The surface this binder covers is a mix of strand edges, short stretches of helix and connecting loops, with nonpolar side chains lying among charged ones. It belongs to an archaeal Mut7-C RNAse domain-containing protein, and the sequence here may be just one domain of it.

Target sequence: MLGKLATYLRMCGYDAAYALDRGVEADGAVLDLARAEDRTLLTRDVRLAERAGRSLLLTEREPVDRLRELADAGLALDLDERPSRCGRCNGRVERVPGDDESPDYAPDPSETPQWRCTACGQVFWRGSHWDRVRETLVGIEPEE

The starting design, a 64-residue minibinder: QSYPPIFLSAEDFERLRRSGRPFPTKRVPARDARRVLRIYRRNFPGFTLRLIFRENGEVVIENN

This is the structural model for those sequences.
């Protein structure tokens, strides 16, 4: 599943839509969406990649190895310190004011900077999960 | 083994294509090697990509 890869890309500030999130599964619908929105396909499916106007084939199986594939191809994988994209749904995020309410799962916004997705409502902050992603991405940094 | 794709924006793809880095040696499935080579040549036209069939059965694309 490429869902975890999509999350990583969104956390790095990329506009990365995921087919399952968009409710698109059939090859024709995938190709139509890519064409309509002027998108490049990132896929493991060789036949689909060949049919797309622009595509990048992922040959590795594990998410970290796929990130390395992209980094090796020249994609910058710098984790956003101020999130711009929702890792869950690809929506835009906005800063939550310190005096605002936040969900029970999120820290106190007066103490911890956080961002809320304007599309799905998911709240994000730079906590232990963010730190683990940062460490993963640092370990992938390409050689000179 | 269904792998729904990711749709990357055109702007983000251009950043990837313009990185200026050497194309790394890439292992590819032997069954689809020529198809995969065509895809990579299309997406990375500034390189001279070719298939190398290694003795251990591995197939790779590399820049000449």
């Amino acid at each position: 599943m490429l869902g975890k890869l999509a999350t990583y890309l969104r956390m790095c500030g990329y506009d990365a839509a995921y087919a399952l999130d968009r409710g698109v599964e059939a090859d024709g619908a995938v190709l139509d969406l890519a064409r309509a929105e002027d998108r490049t396909l990132l896929t493991r499916d060789v036949r689909l990649a060949e049919r797309a106007g622009r595509s990048l084939l992922l040959t590795e199986r594990e998410p970290v190895d796929r990130l390395r594939e992209l980094a090796d191809a020249g994609l910058a994988l710098d984790l956003d310190e101020r999130p711009s994209r929702c890792g869950r749904c690809n929506g835009r995020v906005e800063r939550v004011p310190g005096d605002d309410e936040s969900p029970d799962y999120a820290p106190d916004p007066s103490e911890t900077p956080q961002w809320r997705c304007t599309a799905c409502g998911q709240v994000f902050w730079r906590g232990s999960h963010w730190d683990r992603v940062r460490e993963t991405l640092v370990g992938i940094e390409p050689e000179e | 083994q269904s792998y729904p794709p990711i749709f990357l924006s055109a702007e983000d793809f251009e950043r990837l294509r313009r990185s200026g880095r050497p194309f790394p040696t890439k292992r590819v499935p032997a069954r689809d090697a020529r198809r995969v080579l065509r895809i990579y040549r299309r997406n990375f036209p500034g390189f001279t990509l070719r298939l190398i069939f290694r003795e251990n059965g591995e197939v790779v694309i590399e820049n000449n």

Every structure and outcome below is a model's prediction, untested by experiment. Each trial alters the best design so far, and changes written with an arrow always belong to the binder.

What happens with Tyr3→Ala and Ile39→Val? The loop tyrosine rests against target Met1, Arg44 and Arg66, while the isoleucine, in the binder's second helix, meets target Ala49 and Glu50. The pair is predicted to be tolerated, but brings no gain and is not kept. Valine holds both contacts and alanine has no steady partner, suggesting that the tyrosine is dispensable.

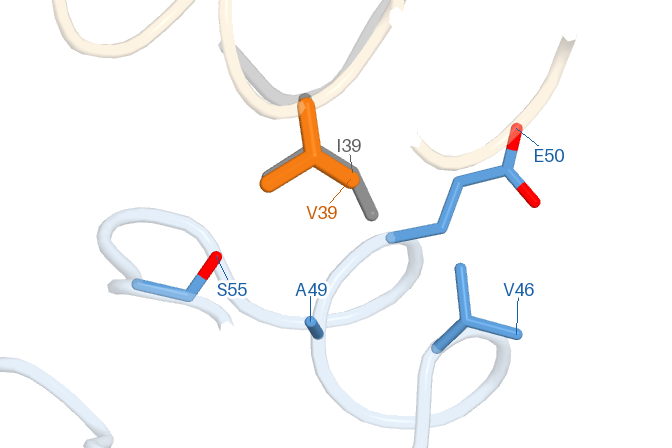
Ile39→Val beside target Ala49 and Glu50, with the old side chain in gray, the new one in orange and target residues in blue. Dashes in these pictures mark polar contacts in a single prediction; the text counts only contacts that most of the models share.

How does the design take Leu8→Asn with Asp12→Met? The leucine, on the binder's first strand, touches target Tyr14 and Leu42. The aspartate, in the first helix, touches target Tyr14 and hydrogen-bonds to the backbone of target Asp15. This version scores below the start and is dropped. Methionine reaches target Leu42, Leu70 and Leu75, while asparagine keeps a backbone bond to target Thr40 but loses Tyr14. A polar amide in a nonpolar spot may be the cost.

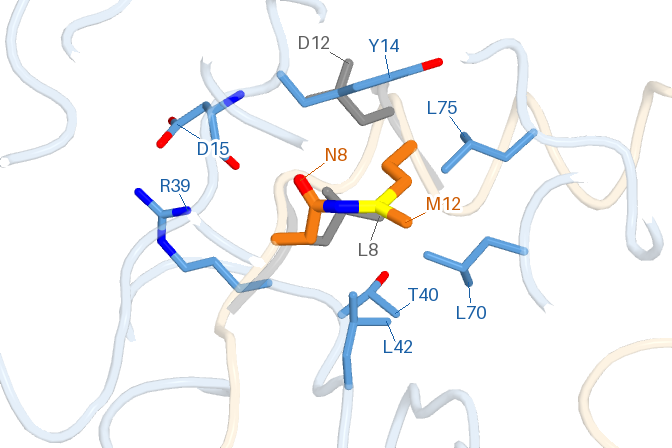
Leu8→Asn and Asp12→Met among target Tyr14, Leu42, Leu70 and Leu75.

What about Phe7→Tyr with Ile39→Leu? The strand phenylalanine sits in a pocket that includes target Ala19, Val30, Leu33 and Leu41, and the isoleucine lies on target Ala49 and Glu50. By the model, binding is about as likely as before, so the start stays. Tyrosine adds a hydrogen bond to the backbone of target Val30 and leucine reaches target Leu57, but losses elsewhere, including binder Ser9's backbone bond to target Asp15, may offset these.

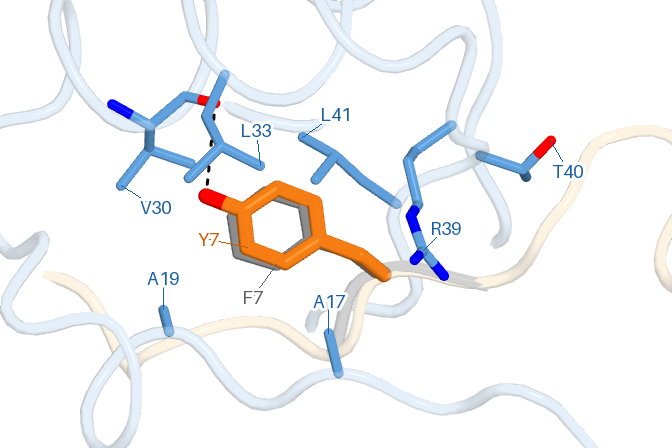
Phe7→Tyr with target Ala19, Val30, Leu33 and Leu41.

What do Ile6→Val and Arg15→Gln do? The strand isoleucine nestles among target Leu2, Leu5, Ala6, Leu9, Ala16 and Leu42, whereas the arginine only grazes target Tyr14. The changes are expected neither to help nor to hurt, and are set aside. Glutamine remains peripheral. Valine retains target Leu2, Ala6 and Leu42, plus the backbone bond to Leu42, which appears sufficient.

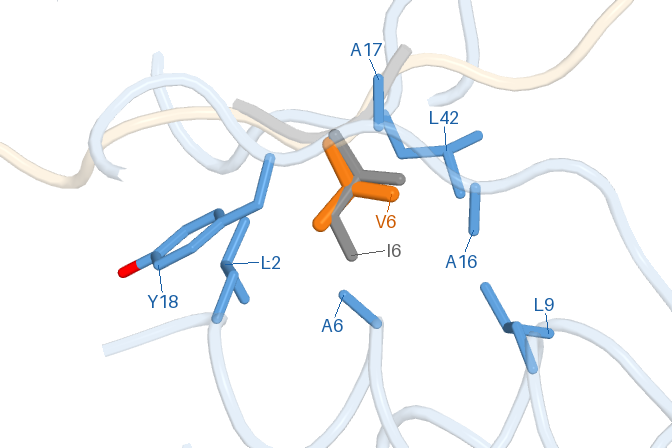
Ile6→Val near target Leu2, Ala6, Leu9 and Leu42.

Do Ser9→Ala and Pro24→Ile make a difference? The serine pairs its backbone with target Asp15, and the loop proline leans on target Asp72. The result scores level with the start, which stands. Isoleucine finds no lasting contact, while alanine preserves the pairing, as one would expect of a bond made by main-chain atoms.

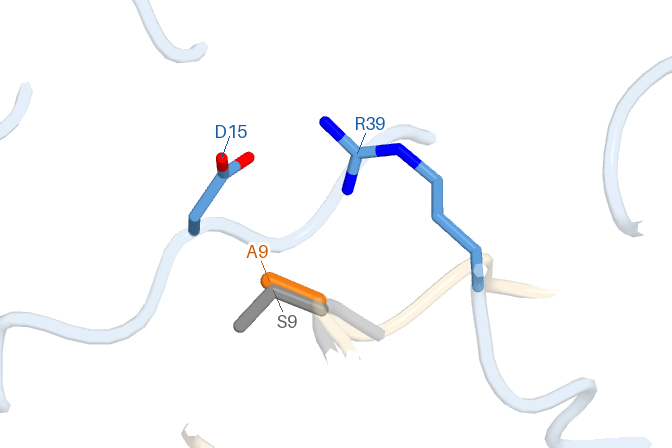
Ser9→Ala next to target Asp15 and Arg39.

What if Ile6→Val comes with Val36→Ala? The isoleucine fills the patch around target Leu2 and Leu42, and binder Val36, in the second helix, touches target Val46 and Leu57. Trimming both is computed to be neutral, and neither is adopted. Position 6 again keeps part of its packing, while alanine scarcely reaches its neighbors, so bulk at 36 seems unnecessary.

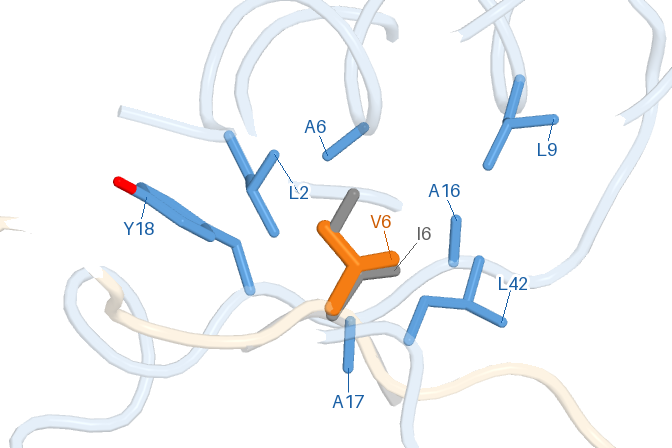
Ile6→Val with target Leu2, Ala6, Ala16 and Leu42.

How do Ile6→Met and Leu8→Ala fare? Both original side chains touch target Leu42, with the isoleucine also against target Leu2 and the leucine against target Tyr14. The combination is predicted to be damaging and is discarded. Methionine reproduces most of the old packing, but alanine keeps only the backbone bond to target Thr40. The missing leucine is the likelier cause.

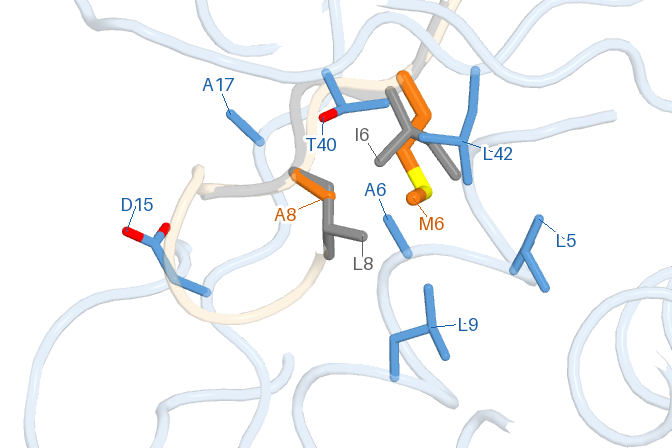
Ile6→Met and Leu8→Ala near target Leu5, Leu9, Thr40 and Leu42.

What comes of Lys26→Glu and Asn43→Gln? The loop lysine forms a salt bridge with target Glu69, and the asparagine, in the second helix, hydrogen-bonds to the backbone of target Ser55. By the model, this variant is less likely to bind, so the start remains. Glutamate bonds to target Thr59 but sits near the like-charged Glu69, and glutamine touches Ser55 without the old bond. Either the repulsion or the lost bond could be responsible.

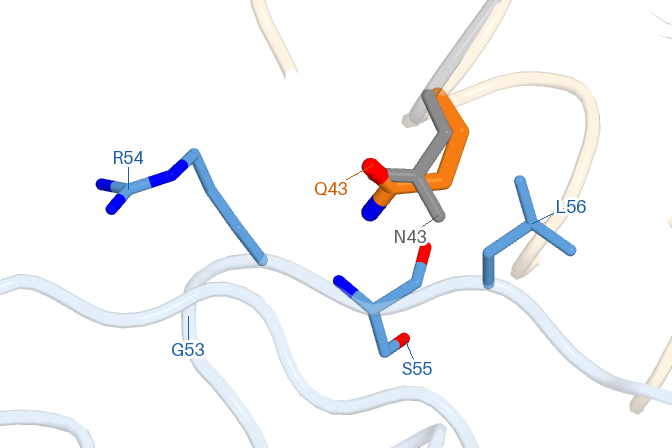
Asn43→Gln alongside target Arg54, Ser55 and Leu56.

Does Leu16→Ile matter on its own? This first-helix leucine rests on target Leu75. The swap is predicted to be tolerated, without earning a place. Isoleucine touches target Gly74 as well as Leu75, and its similar size and greasiness probably make it an equivalent.

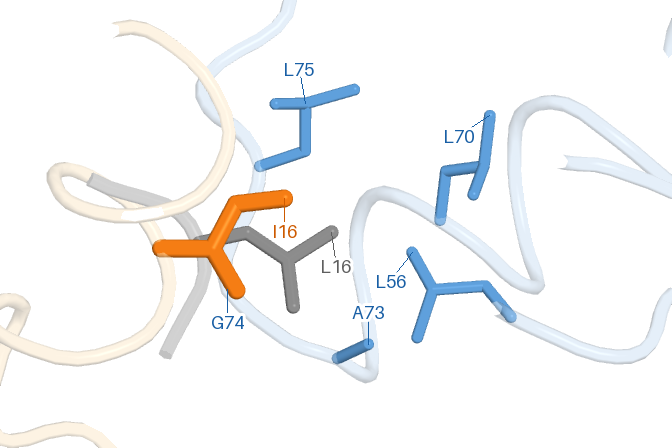
Leu16→Ile facing target Leu56, Gly74 and Leu75.

What is the effect of Ser9→Arg with Asp12→Val? Both old residues hydrogen-bond to the backbone of target Asp15, and the aspartate also touches target Tyr14. The pair scores above the start and becomes the best design so far. Arginine adds a salt bridge to target Asp15 and a bond to the backbone of target Glu37, despite approaching the positive target Arg39. Valine settles against target Ala73 and Leu75. Both charge pairing and removing an acid from nonpolar surroundings may contribute.

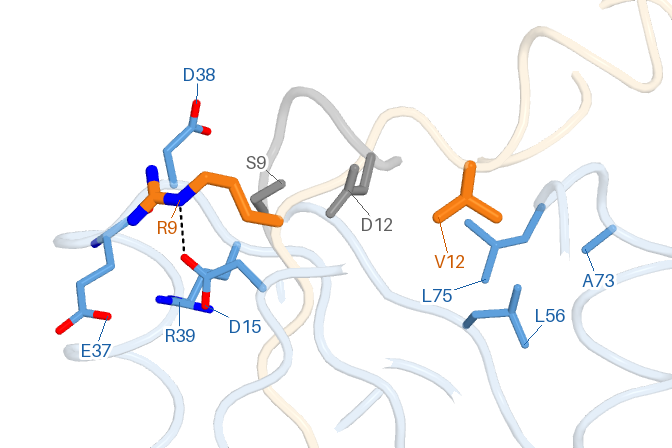
Ser9→Arg and Asp12→Val with target Asp15, Glu37, Ala73 and Leu75.

How does the second helix respond to Val36→Met and Ile39→Met? The valine contacts target Val46 and Leu57, and the isoleucine target Ala49 and Glu50. Together they are computed to be unfavorable and are left behind. Both methionines touch Leu57, but the contacts with Val46 and Glu50 disappear. Long, flexible chains may fit this surface less neatly than compact ones.

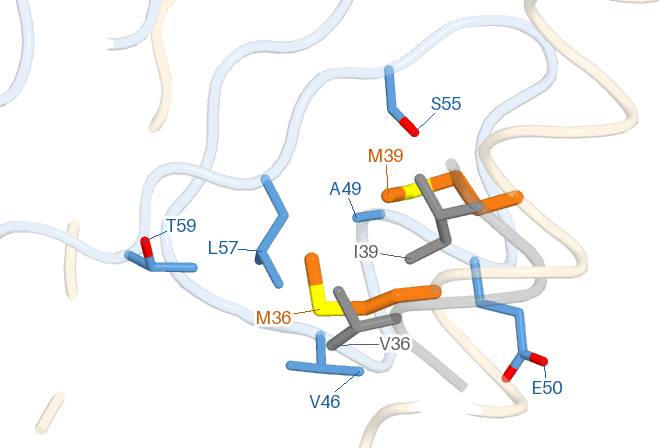
Val36→Met and Ile39→Met opposite target Val46, Ala49, Glu50 and Leu57.

What follows from Leu8→Asp and Arg38→Tyr? The leucine now lies among target Tyr14, Ala16, Leu42 and Leu75, and the second-helix arginine pairs with target Glu50. This design scores far below the best so far and is rejected. The model cannot place it reliably, so there are no new contacts to read. Burying a charge at position 8 is a plausible cause, though the tyrosine may share the blame.

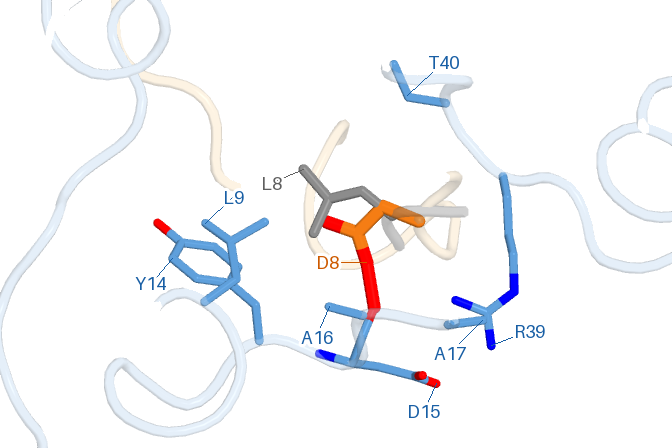
Leu8→Asp with target Leu9, Tyr14, Ala16 and Thr40.

And what of Arg38→Gln alone? The arginine's contact is that salt bridge to target Glu50. The change is expected to make little difference, and arginine stays. Glutamine makes no consistent contact, suggesting that the bridge is optional, perhaps because binder Arg35 also pairs with this glutamate.

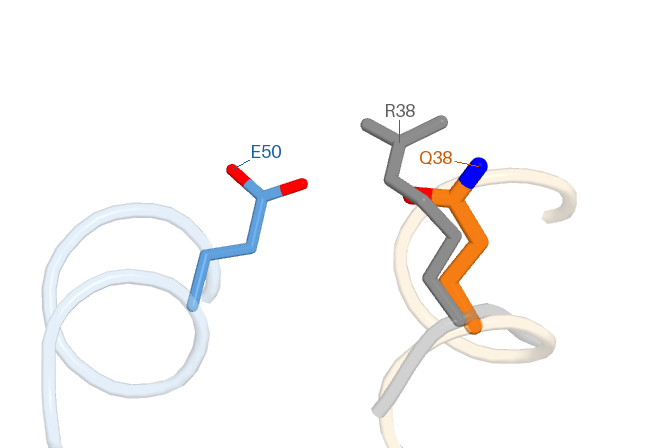
Arg38→Gln beside target Glu50.

What does Lys26→Val do? Here the lysine hydrogen-bonds to target Thr59 and bridges to target Glu69. Valine is predicted to be tolerated, though it is not carried forward. It simply rests on Thr59. Since this bridge also seems expendable, the earlier setback with Lys26→Glu more likely came from repulsion or from the accompanying Asn43→Gln.

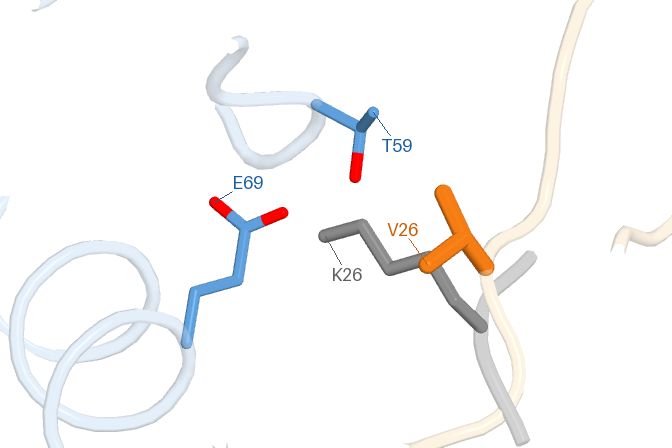
Lys26→Val near target Thr59 and Glu69.

How do Tyr40→Phe and Asn43→Leu play out in the second helix? At this stage the tyrosine only brushes target Leu57, and the asparagine bonds to the backbone of target Ser55. The pair is predicted to be advantageous, and both join the best design so far. Phenylalanine makes only glancing contact, but the new leucine lies against target Leu56, as binder Leu16 now does. A broader nonpolar patch may explain the gain, although neither change is tried alone.

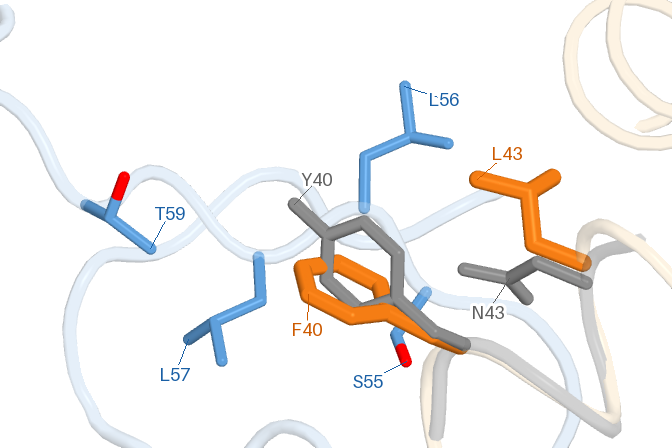
Tyr40→Phe and Asn43→Leu along target Ser55, Leu56, Leu57 and Thr59.

What if Arg9→Ser and Val12→Asp restore two starting residues? The arginine currently touches target Asp15 and bonds through its backbone to target Thr40, while the valine touches target Tyr14. The reversal is expected to hurt badly and is not kept. Both old bonds to Asp15's backbone return, but binder Ala10 loses its bond to Thr40 and binder Leu16 leaves target Leu56. Arginine and valine together may help seat the first helix.

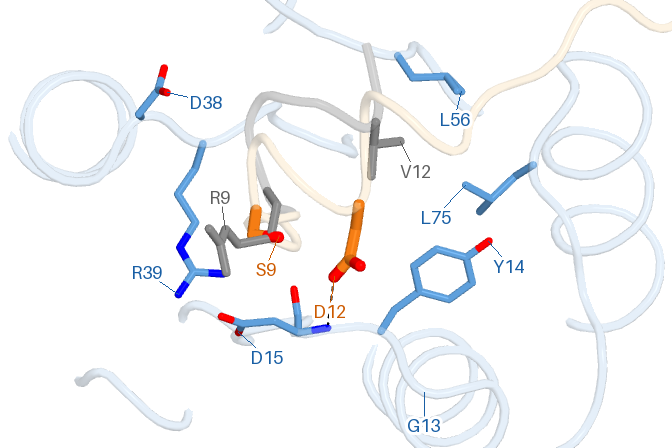
Arg9→Ser and Val12→Asp with target Tyr14, Asp15 and Leu56.

Where do Ser2→Gln and Val12→His lead? The serine, near the binder's tip, hardly meets target Asp45, and the valine sits against target Tyr14. By the model, the variant is far less likely to bind, and it is dropped. Glutamine has no stable partner. Histidine bonds to the backbone of target Asp15, as aspartate does, while binder Arg9 and Ala10 lose their bonds to target Thr40. This points to position 12, where a polar group may shift the helix.

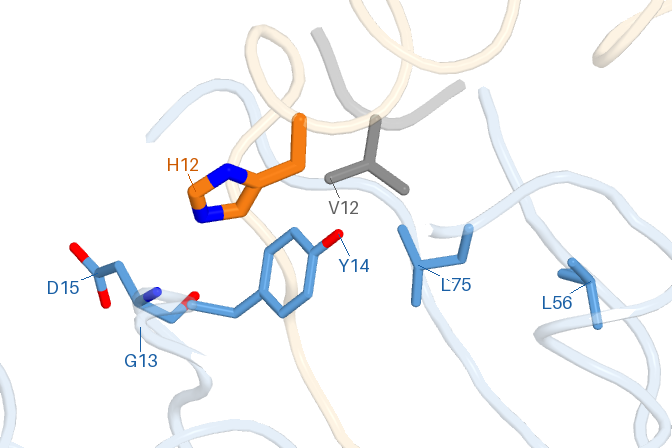
Val12→His near target Tyr14, Asp15 and Leu75.

What happens with Thr48→Pro? This binder loop threonine has no steady contact with the target. The change is computed to be favorable and is carried forward. Proline has no steady contact either, though binder Arg9 regains its salt bridge to target Asp15, while nearing the positive target Arg85, and binder Phe40 settles on target Leu57. Direct contacts do not explain the gain, but proline may stiffen the loop.

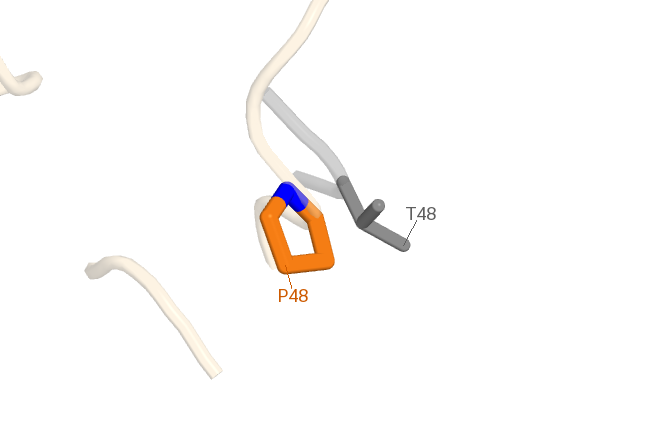
Thr48→Pro, with no target residue near enough to be drawn.

How do Pro5→Asp and Phe40→Tyr compare? The proline, just before the first strand, tucks against target Ala19, Val30 and Leu41, and the phenylalanine against target Leu57 and Thr59. The pair is predicted to be severely damaging and is discarded. Aspartate keeps the backbone bond to Ala19 and adds a bond to target Thr43, but gives up packing against Ala19 and Val30. Tyrosine trades its packing for a bond to Leu57's backbone. Earlier designs accommodate that tyrosine, so a charge in proline's nonpolar niche is the stronger suspect.

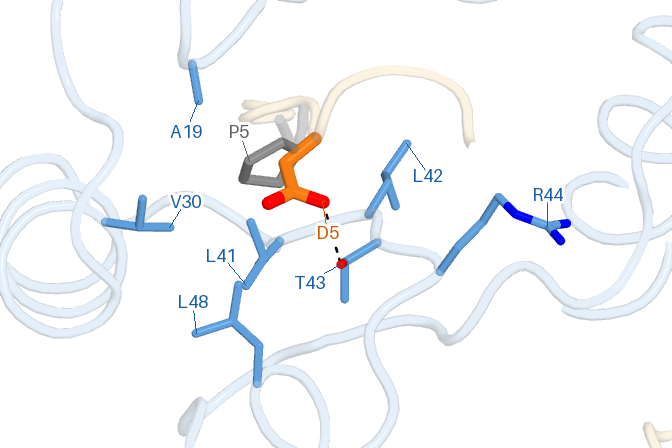
Pro5→Asp among target Ala19, Val30, Leu41 and Thr43.

The best design overall carries Ser9→Arg, Asp12→Val, Tyr40→Phe, Asn43→Leu and Thr48→Pro. It scores far above the start, and its interface is predicted with confidence.

Final sequence: QSYPPIFLRAEVFERLRRSGRPFPTKRVPARDARRVLRIFRRLFPGFPLRLIFRENGEVVIENN

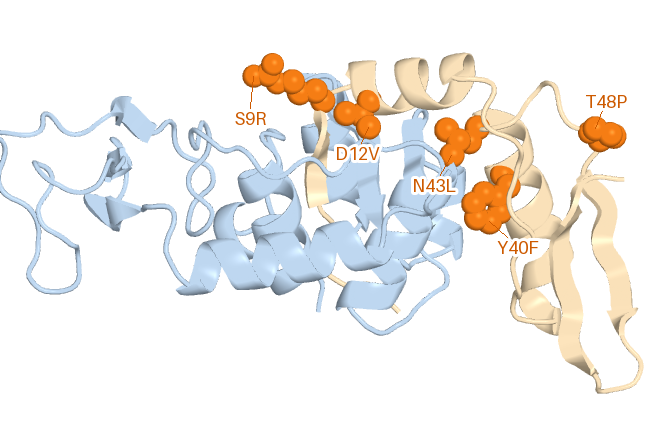
The whole final complex, with the target in pale blue, the binder in pale orange and side chains that differ from the start as orange spheres.

Against this target, the predictions favor a binder whose residues 5 to 8 pair backbone to backbone with target Ala17, Ala19, Thr40 and Leu42 while filling the nonpolar spaces alongside. That means proline at 5, isoleucine or valine at 6, an aromatic ring at 7 and leucine at 8. Next, they favor arginine at 9, near target Asp15, together with a small nonpolar valine at 12, and leucine or isoleucine at 16.

In the binder's second helix, they favor compact nonpolar side chains at 36 and 39, and phenylalanine at 40 paired with leucine at 43 over target Leu56 and Leu57, followed by proline in the loop at 48. The salt bridges from binder positions 26 and 38 each look optional. The choices to avoid, all inferred from paired changes, are aspartate at 5, a polar or tiny residue at 8, aspartate or histidine at 12, an acid at 26 facing target Glu69, and methionines at both 36 and 39.